A nanobody against a helical face of SctE

The surface that this nanobody covers on SctE, a bacterial needle chaperone, is formed by two helical stretches and the short loop between them. It mixes nonpolar side chains with charged ones, and all three of the binder's complementarity-determining regions (CDRs) meet it, along with part of the framework.

The target sequence is: MFGLEKKDKPLFEFDLEKELKSEPGKAKELLKKTDEAIQEIKAKLRQGTESEDFENYGKLLHGYAALQRVLTRIANKK

The starting nanobody sequence is: QVQLQESGGGLVQAGGSLRLSCAASGTISSLIQSGWYRQAPGKERELVASILPDGDEFYADSVKGRFTISRDNAKNTVYLQMNSLKPEDTAVYYCAVVVDGGDDLGTVKSYWGQGTQVTVSS

The predicted pose of the binder on its target:
Amino acid sequence: MFGLEKKDKPLFEFDLEKELKSEPGKAKELLKKTDEAIQEIKAKLRQGTESEDFENYGKLLHGYAALQRVLTRIANKK
Amino acid sequence: QVQLQESGGGLVQAGGSLRLSCAASGTISSLIQSGWYRQAPGKERELVASILPDGDEFYADSVKGRFTISRDNAKNTVYLQMNSLKPEDTAVYYCAVVVDGGDDLGTVKSYWGQGTQVTVSS
Repeated sequence: MFGLEKKDKPLFEFDLEKELKSEPGKAKELLKKTDEAIQEIKAKLRQGTESEDFENYGKLLHGYAALQRVLTRIANKK
Repeated sequence: QVQLQESGGGLVQAGGSLRLSCAASGTISSLIQSGWYRQAPGKERELVASILPDGDEFYADSVKGRFTISRDNAKNTVYLQMNSLKPEDTAVYYCAVVVDGGDDLGTVKSYWGQGTQVTVSS
């Protein structure tokens, strides 16, 4: 799993779909980690967010939502 | 490429209500995130309320229970209903949106309104 680095701006590139199809339980594990990352970002927003961070957090949450959709599709596919 | 038009500000007595509107127009595939900031004289700009990409809502502690953010996706319009207004709510209120323009480059960009004055008299 791509971890949450201290400068977690670039998203990682690897063939997730290929790996996850060979290990179906891993897609569900990654969904849990994706949800945890989303909740962490939301917690930072609740602490008060500078205007510059509004765009950056929006981009991150948008990307995580897209990842969540892909992982859900993989996890539900047999 | 995206224009924001804010409205609904003005002068109101303490205890009153106002509804702010922010209509987005232009090249918009989706409004990913929407929010309202405010800046009082001599203070830093602060986030008041936002709607996140998953539809979850955030409110600053100072406005919880009194303000409600909402949006109409068909009109690309964001609202802030402000009830039980206090003199401390006096500020310029700014609409902010994060927009997916739907272009080939996958451009996601924020846009900011010019601000609308809200003045709450004691």

Residues are numbered sequentially along each chain, without an antibody numbering scheme. All structures and outcomes here are computed, and none is measured. Each variant makes one swap in the best design so far and is compared with that design.

The first variant puts asparagine in place of the binder's Val98, a CDR3 residue that rests against the target's Phe54. Predicted affinity is lower, and the starting design stays. The model cannot place this variant with confidence, but a polar amide is plausibly a poor substitute for hydrocarbon beside an aromatic ring.

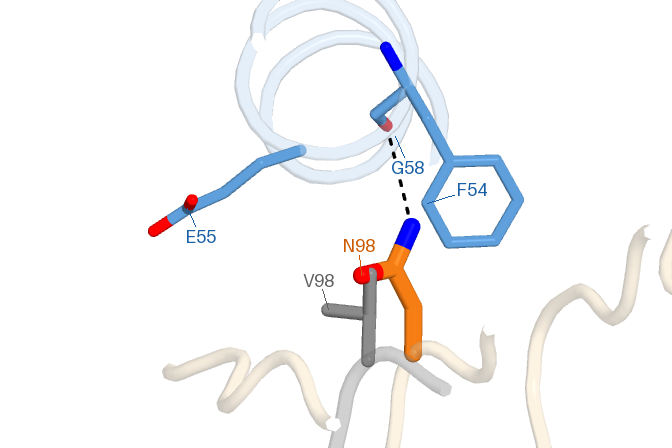
Asparagine (orange) in place of Val98 (gray), with the target's Phe54, Glu55 and Gly58 in blue. Throughout, dashed lines are the polar contacts of just the one model drawn; the discussion ignores those that don't recur across predictions.

In CDR2, the binder's Asp54 forms a salt bridge with the target's Lys42. With asparagine in its place, the modelled interaction gets weaker, and the swap is dropped. No reliable pose emerges. Since asparagine keeps roughly the same shape, the missing negative charge is the likely cause.

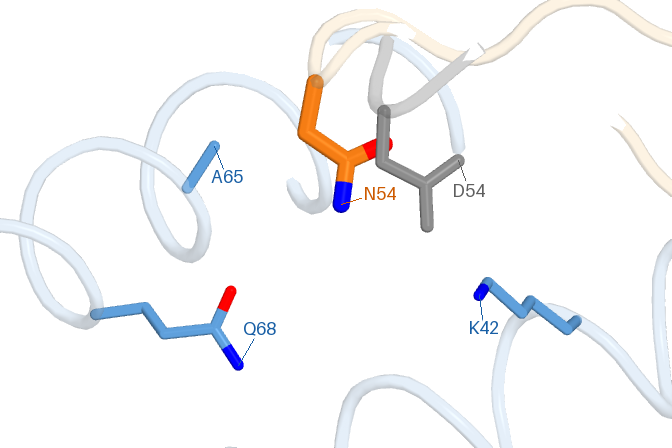
Asparagine in place of Asp54, shown with the target's Lys42, Ala65 and Gln68.

Glutamine in place of Phe58 removes a CDR2 ring that lies against the target's Leu45 and Arg46. This swap is predicted to strengthen binding and is carried forward. Gln58 packs against the target's Lys42 and Arg46 and forms a hydrogen bond with the backbone of Lys42. A flexible amide may suit this charged patch because it offers a polar bond while retaining some packing.

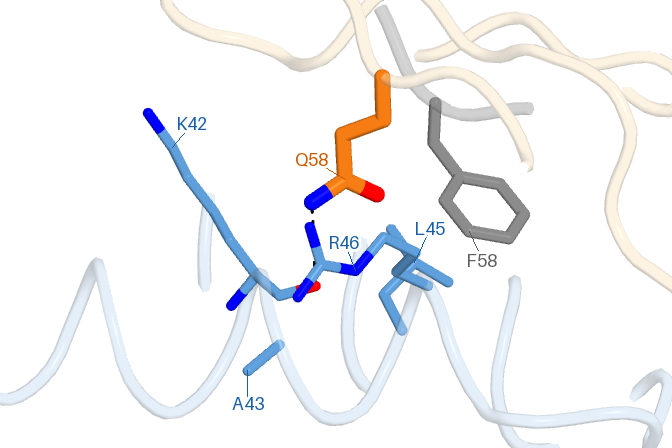
Glutamine in place of Phe58, shown with the target's Lys42, Ala43, Leu45 and Arg46.

The binder's Pro53, also in CDR2, sits against the target's Leu61 and His62. Alanine in its place gives a much lower predicted affinity and is not kept. The arrangement of the complex becomes uncertain. Proline both supplies a nonpolar surface and restrains the backbone, and alanine may fall short in either role.

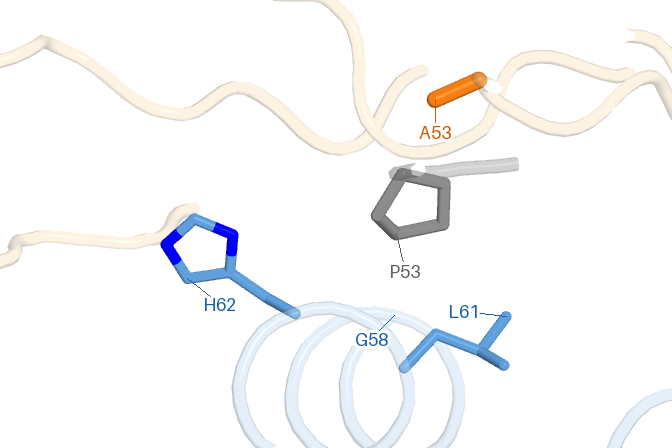
Alanine in place of Pro53, shown with the target's Gly58, Leu61 and His62.

Isoleucine in place of the same Pro53 presents a larger nonpolar group to the target's Leu61 and His62. The modelled interaction gets much weaker, again without a trustworthy pose, so proline stays. That both a smaller and a larger side chain fare badly suggests a need for proline's particular shape or its hold on the loop.

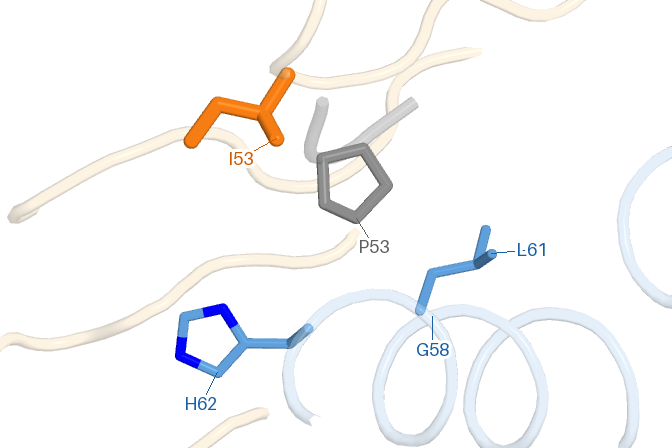
Isoleucine in place of Pro53, shown with the target's Gly58, Leu61 and His62.

Another variant has tyrosine in place of the binder's Asp54, a salt-bridge partner of the target's Lys42. It is predicted to weaken binding and is set aside. The tyrosine touches the target's Ile38, Lys42 and Ala65 and hydrogen-bonds to the backbone of Leu61. These gains apparently do not repay the lost charge pair. Elsewhere, the binder's Asp56 stops packing against Lys42, and its Ser110 loses a backbone hydrogen bond to the target's Glu55.

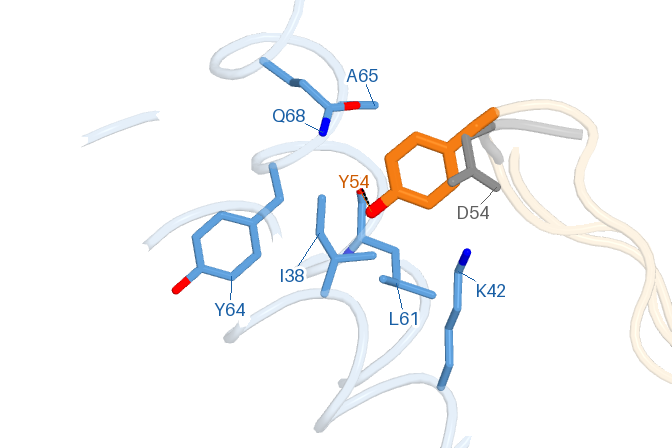
Tyrosine in place of Asp54, shown with target residues including Ile38, Lys42, Leu61 and Ala65.

In CDR1, leucine takes the place of Ile32, which leans on the target's His62. Predicted affinity is lower, and isoleucine is retained. Leucine still touches His62, so the contacts do not explain the difference.

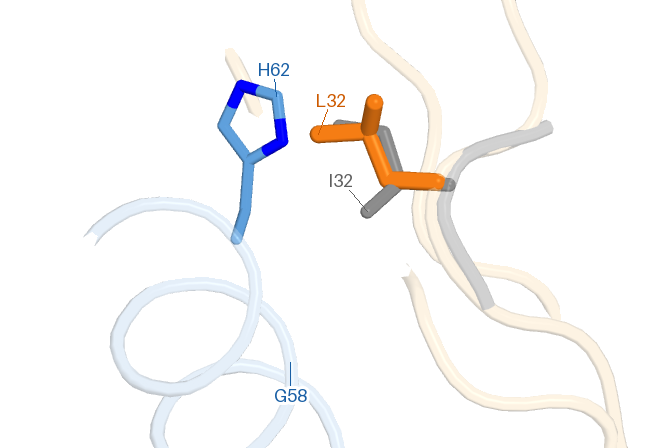
Leucine in place of Ile32, shown with the target's Gly58 and His62.

The binder's Ser110, in CDR3, packs against the target's Glu55 and hydrogen-bonds to it through both backbone and side chain. Threonine in its place is predicted to weaken binding greatly and is discarded. The model settles on no dependable pose. Threonine keeps the hydroxyl, so its added methyl group may crowd the site or disturb the local backbone.

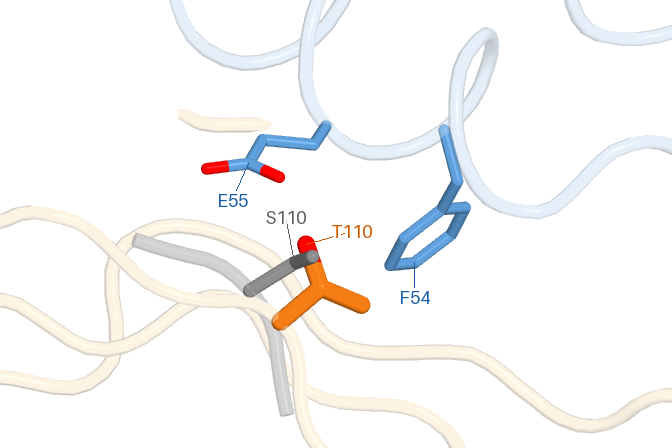
Threonine in place of Ser110, shown with the target's Phe54 and Glu55.

Phenylalanine in place of the binder's Asp54 exchanges the carboxylate that pairs with the target's Lys42 for a nonpolar ring. Predicted affinity is far lower, and aspartate stays. The pose is too uncertain to interpret, though the ring can supply neither the salt bridge nor the hydrogen bond that tyrosine makes.

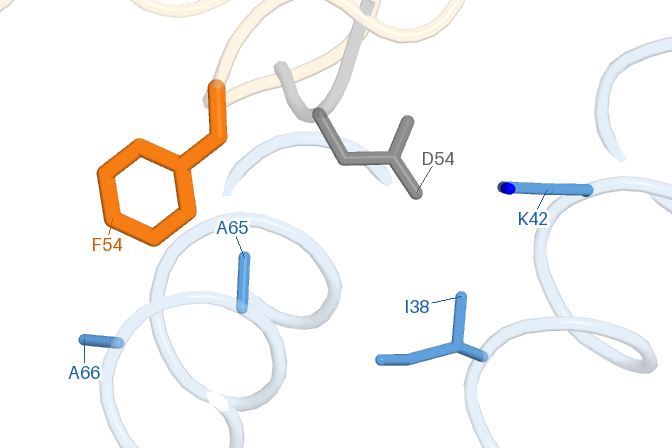
Phenylalanine in place of Asp54, shown with the target's Ile38, Lys42, Ala65 and Ala66.

At the base of CDR3, glutamate replaces Ala96, which touches the target's Phe54. The modelled interaction gets weaker, and the swap is not adopted. Glu96 keeps that contact and hydrogen-bonds to the target's Ser51. Around it, the binder's Leu47 gains contact with Phe54, Trp112 loses contact with that ring, and Ser110 gives up its backbone bond to the target's Glu55. A larger, charged side chain probably unsettles this nonpolar cluster.

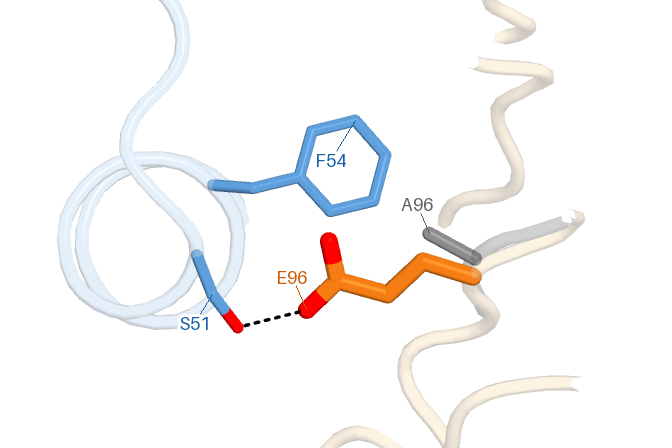
Glutamate in place of Ala96, shown with the target's Ser51 and Phe54.

The neighbouring binder residue, Val97, only grazes the target's Phe54. With threonine in its place, predicted affinity is essentially unchanged, and the best design so far keeps valine. Threonine is just as peripheral, which probably explains the tolerance. The binder's Asp56 and Trp112 lose their packing against the target's Lys42 and Phe54, respectively, at no evident cost.

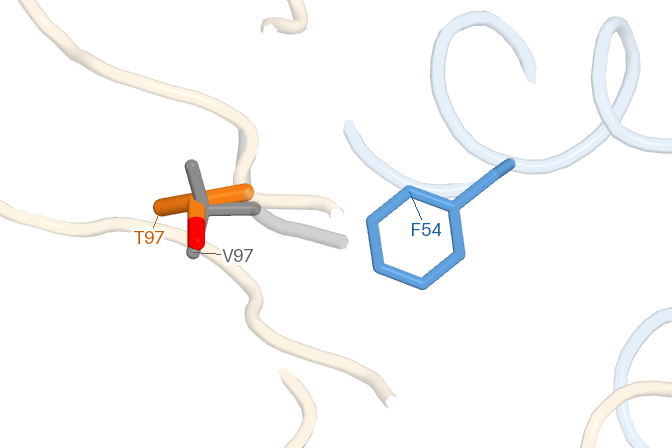
Threonine in place of Val97, shown with the target's Phe54.

Alanine in place of the binder's Ser110 removes the hydroxyl that bonds to the target's Glu55. The modelled interaction stays about as strong, and serine remains. Alanine preserves the backbone hydrogen bond and the packing against Glu55, although the binder's Trp112 no longer touches the target's Phe54. Taken with the threonine variant, this suggests that small size matters more here than the hydroxyl.

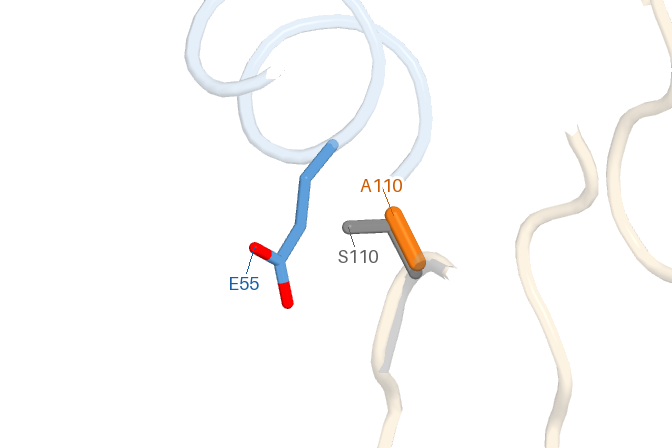
Alanine in place of Ser110, shown with the target's Glu55.

The binder's Asp56, in CDR2, both packs against the target's Lys42 and forms a salt bridge with it. Valine in its place is predicted to weaken binding sharply and is rejected. No convincing pose is found. The loss of an acidic partner for the lysine is a likely reason, although a branched side chain might also strain the loop.

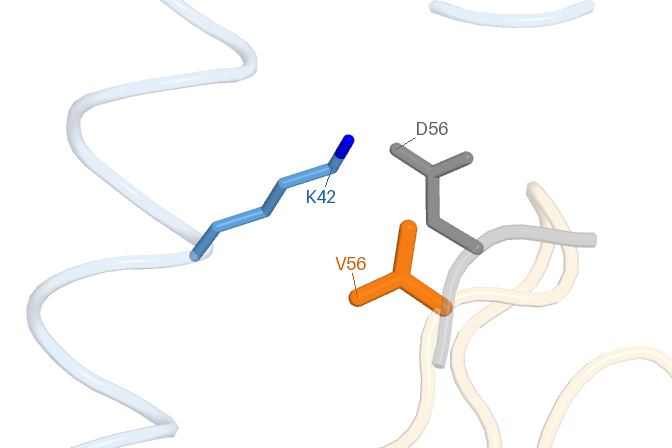
Valine in place of Asp56, shown with the target's Lys42.

Serine in place of Gln33 shortens a CDR1 side chain that packs against the target's Phe54 and hydrogen-bonds to its backbone. The modelled interaction gets far weaker, so glutamine is kept. The binder's position is left in doubt, but serine is probably too short to reproduce either contact.

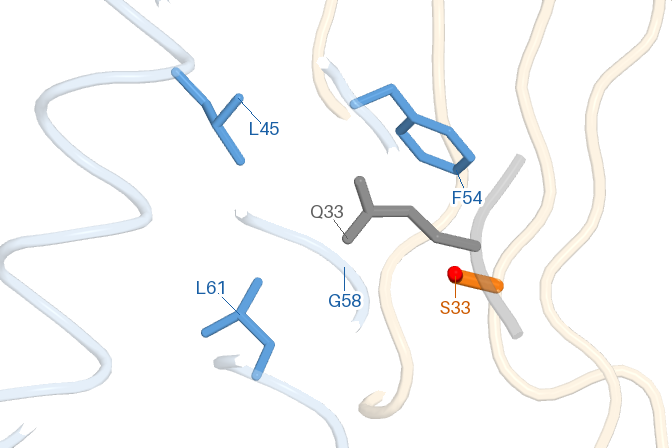
Serine in place of Gln33, shown with the target's Leu45, Phe54, Gly58 and Leu61.

Glutamine in place of the binder's Asp54 sets a longer, neutral side chain where the salt bridge to the target's Lys42 forms. Predicted affinity is lower, and the swap goes no further. The glutamine lies against the target's Ile38, Leu61 and Ala65 and hydrogen-bonds to the backbone of Leu61. Every replacement tried here removes the charge and fares worse, which points to the salt bridge as this position's main contribution.

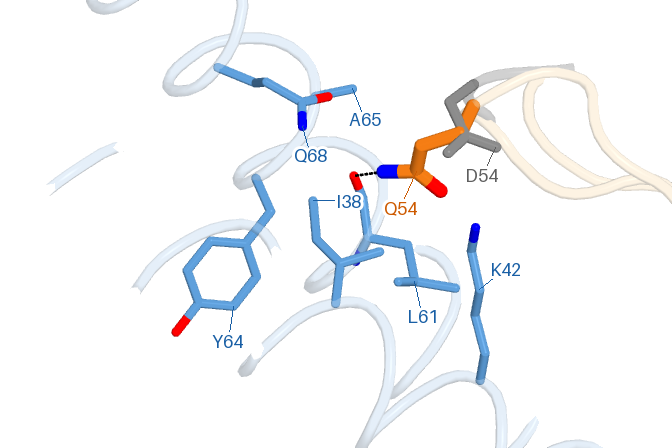
Glutamine in place of Asp54, shown with target residues including Ile38, Lys42, Leu61 and Ala65.

Methionine in place of the binder's Val98 lengthens the side chain that meets the target's Phe54. The modelled interaction gets much stronger, and the swap is kept. Met98 holds on to Phe54 and also reaches the target's Gly58 and Lys59. A flexible nonpolar chain probably fills the space that glycine leaves on the helix, as neither valine nor the short, polar asparagine could. Changes elsewhere may contribute too. The binder's Tyr59 gains a backbone hydrogen bond to the target's Arg46, its Asp61 forms a salt bridge with that arginine, and its Ser110 now touches Phe54, while its Gln58 stops packing against the target's Lys42.

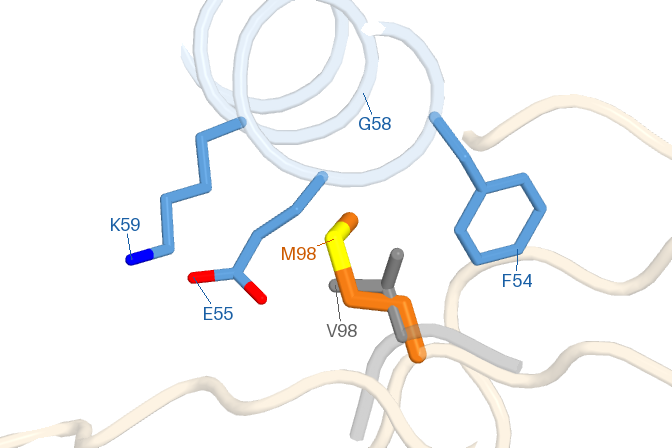
Methionine in place of Val98, shown with the target's Phe54, Glu55, Gly58 and Lys59.

The best design overall carries glutamine in place of Phe58 and methionine in place of Val98. Its predicted affinity is much higher than that of the starting design, though the model is only moderately confident in its interface.

The final sequence is: QVQLQESGGGLVQAGGSLRLSCAASGTISSLIQSGWYRQAPGKERELVASILPDGDEQYADSVKGRFTISRDNAKNTVYLQMNSLKPEDTAVYYCAVMVDGGDDLGTVKSYWGQGTQVTVSS

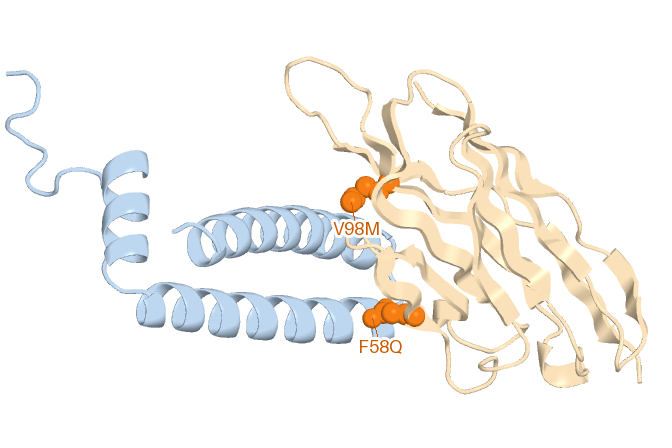
The whole final complex, with the target in pale blue, the binder in pale orange and the swapped side chains, Gln58 and Met98, as orange spheres.

The predictions favor a binder that closely surrounds the target's Phe54. On the binder, this calls for a long nonpolar side chain at position 98, alanine rather than glutamate at 96, and glutamine at 33 to reach the target's backbone, with the framework's Tyr37 and Trp112 also against the ring. Near the target's Leu61 and His62, the binder's Pro53 and Ile32 are preferred to every alternative tried. Beside the target's Glu55, binder position 110 does best with a small residue, either serine or alanine.

On the basic patch formed by the target's Lys42 and Arg46, the predictions favor aspartate at binder positions 54 and 56 and glutamine at 58, whose hydrogen bonds in the final model reach the backbone of both target residues. They argue against neutralising either aspartate, even in exchange for extra packing, and against replacing the proline, shortening Gln33, branching at 110, or putting a short polar side chain at 98.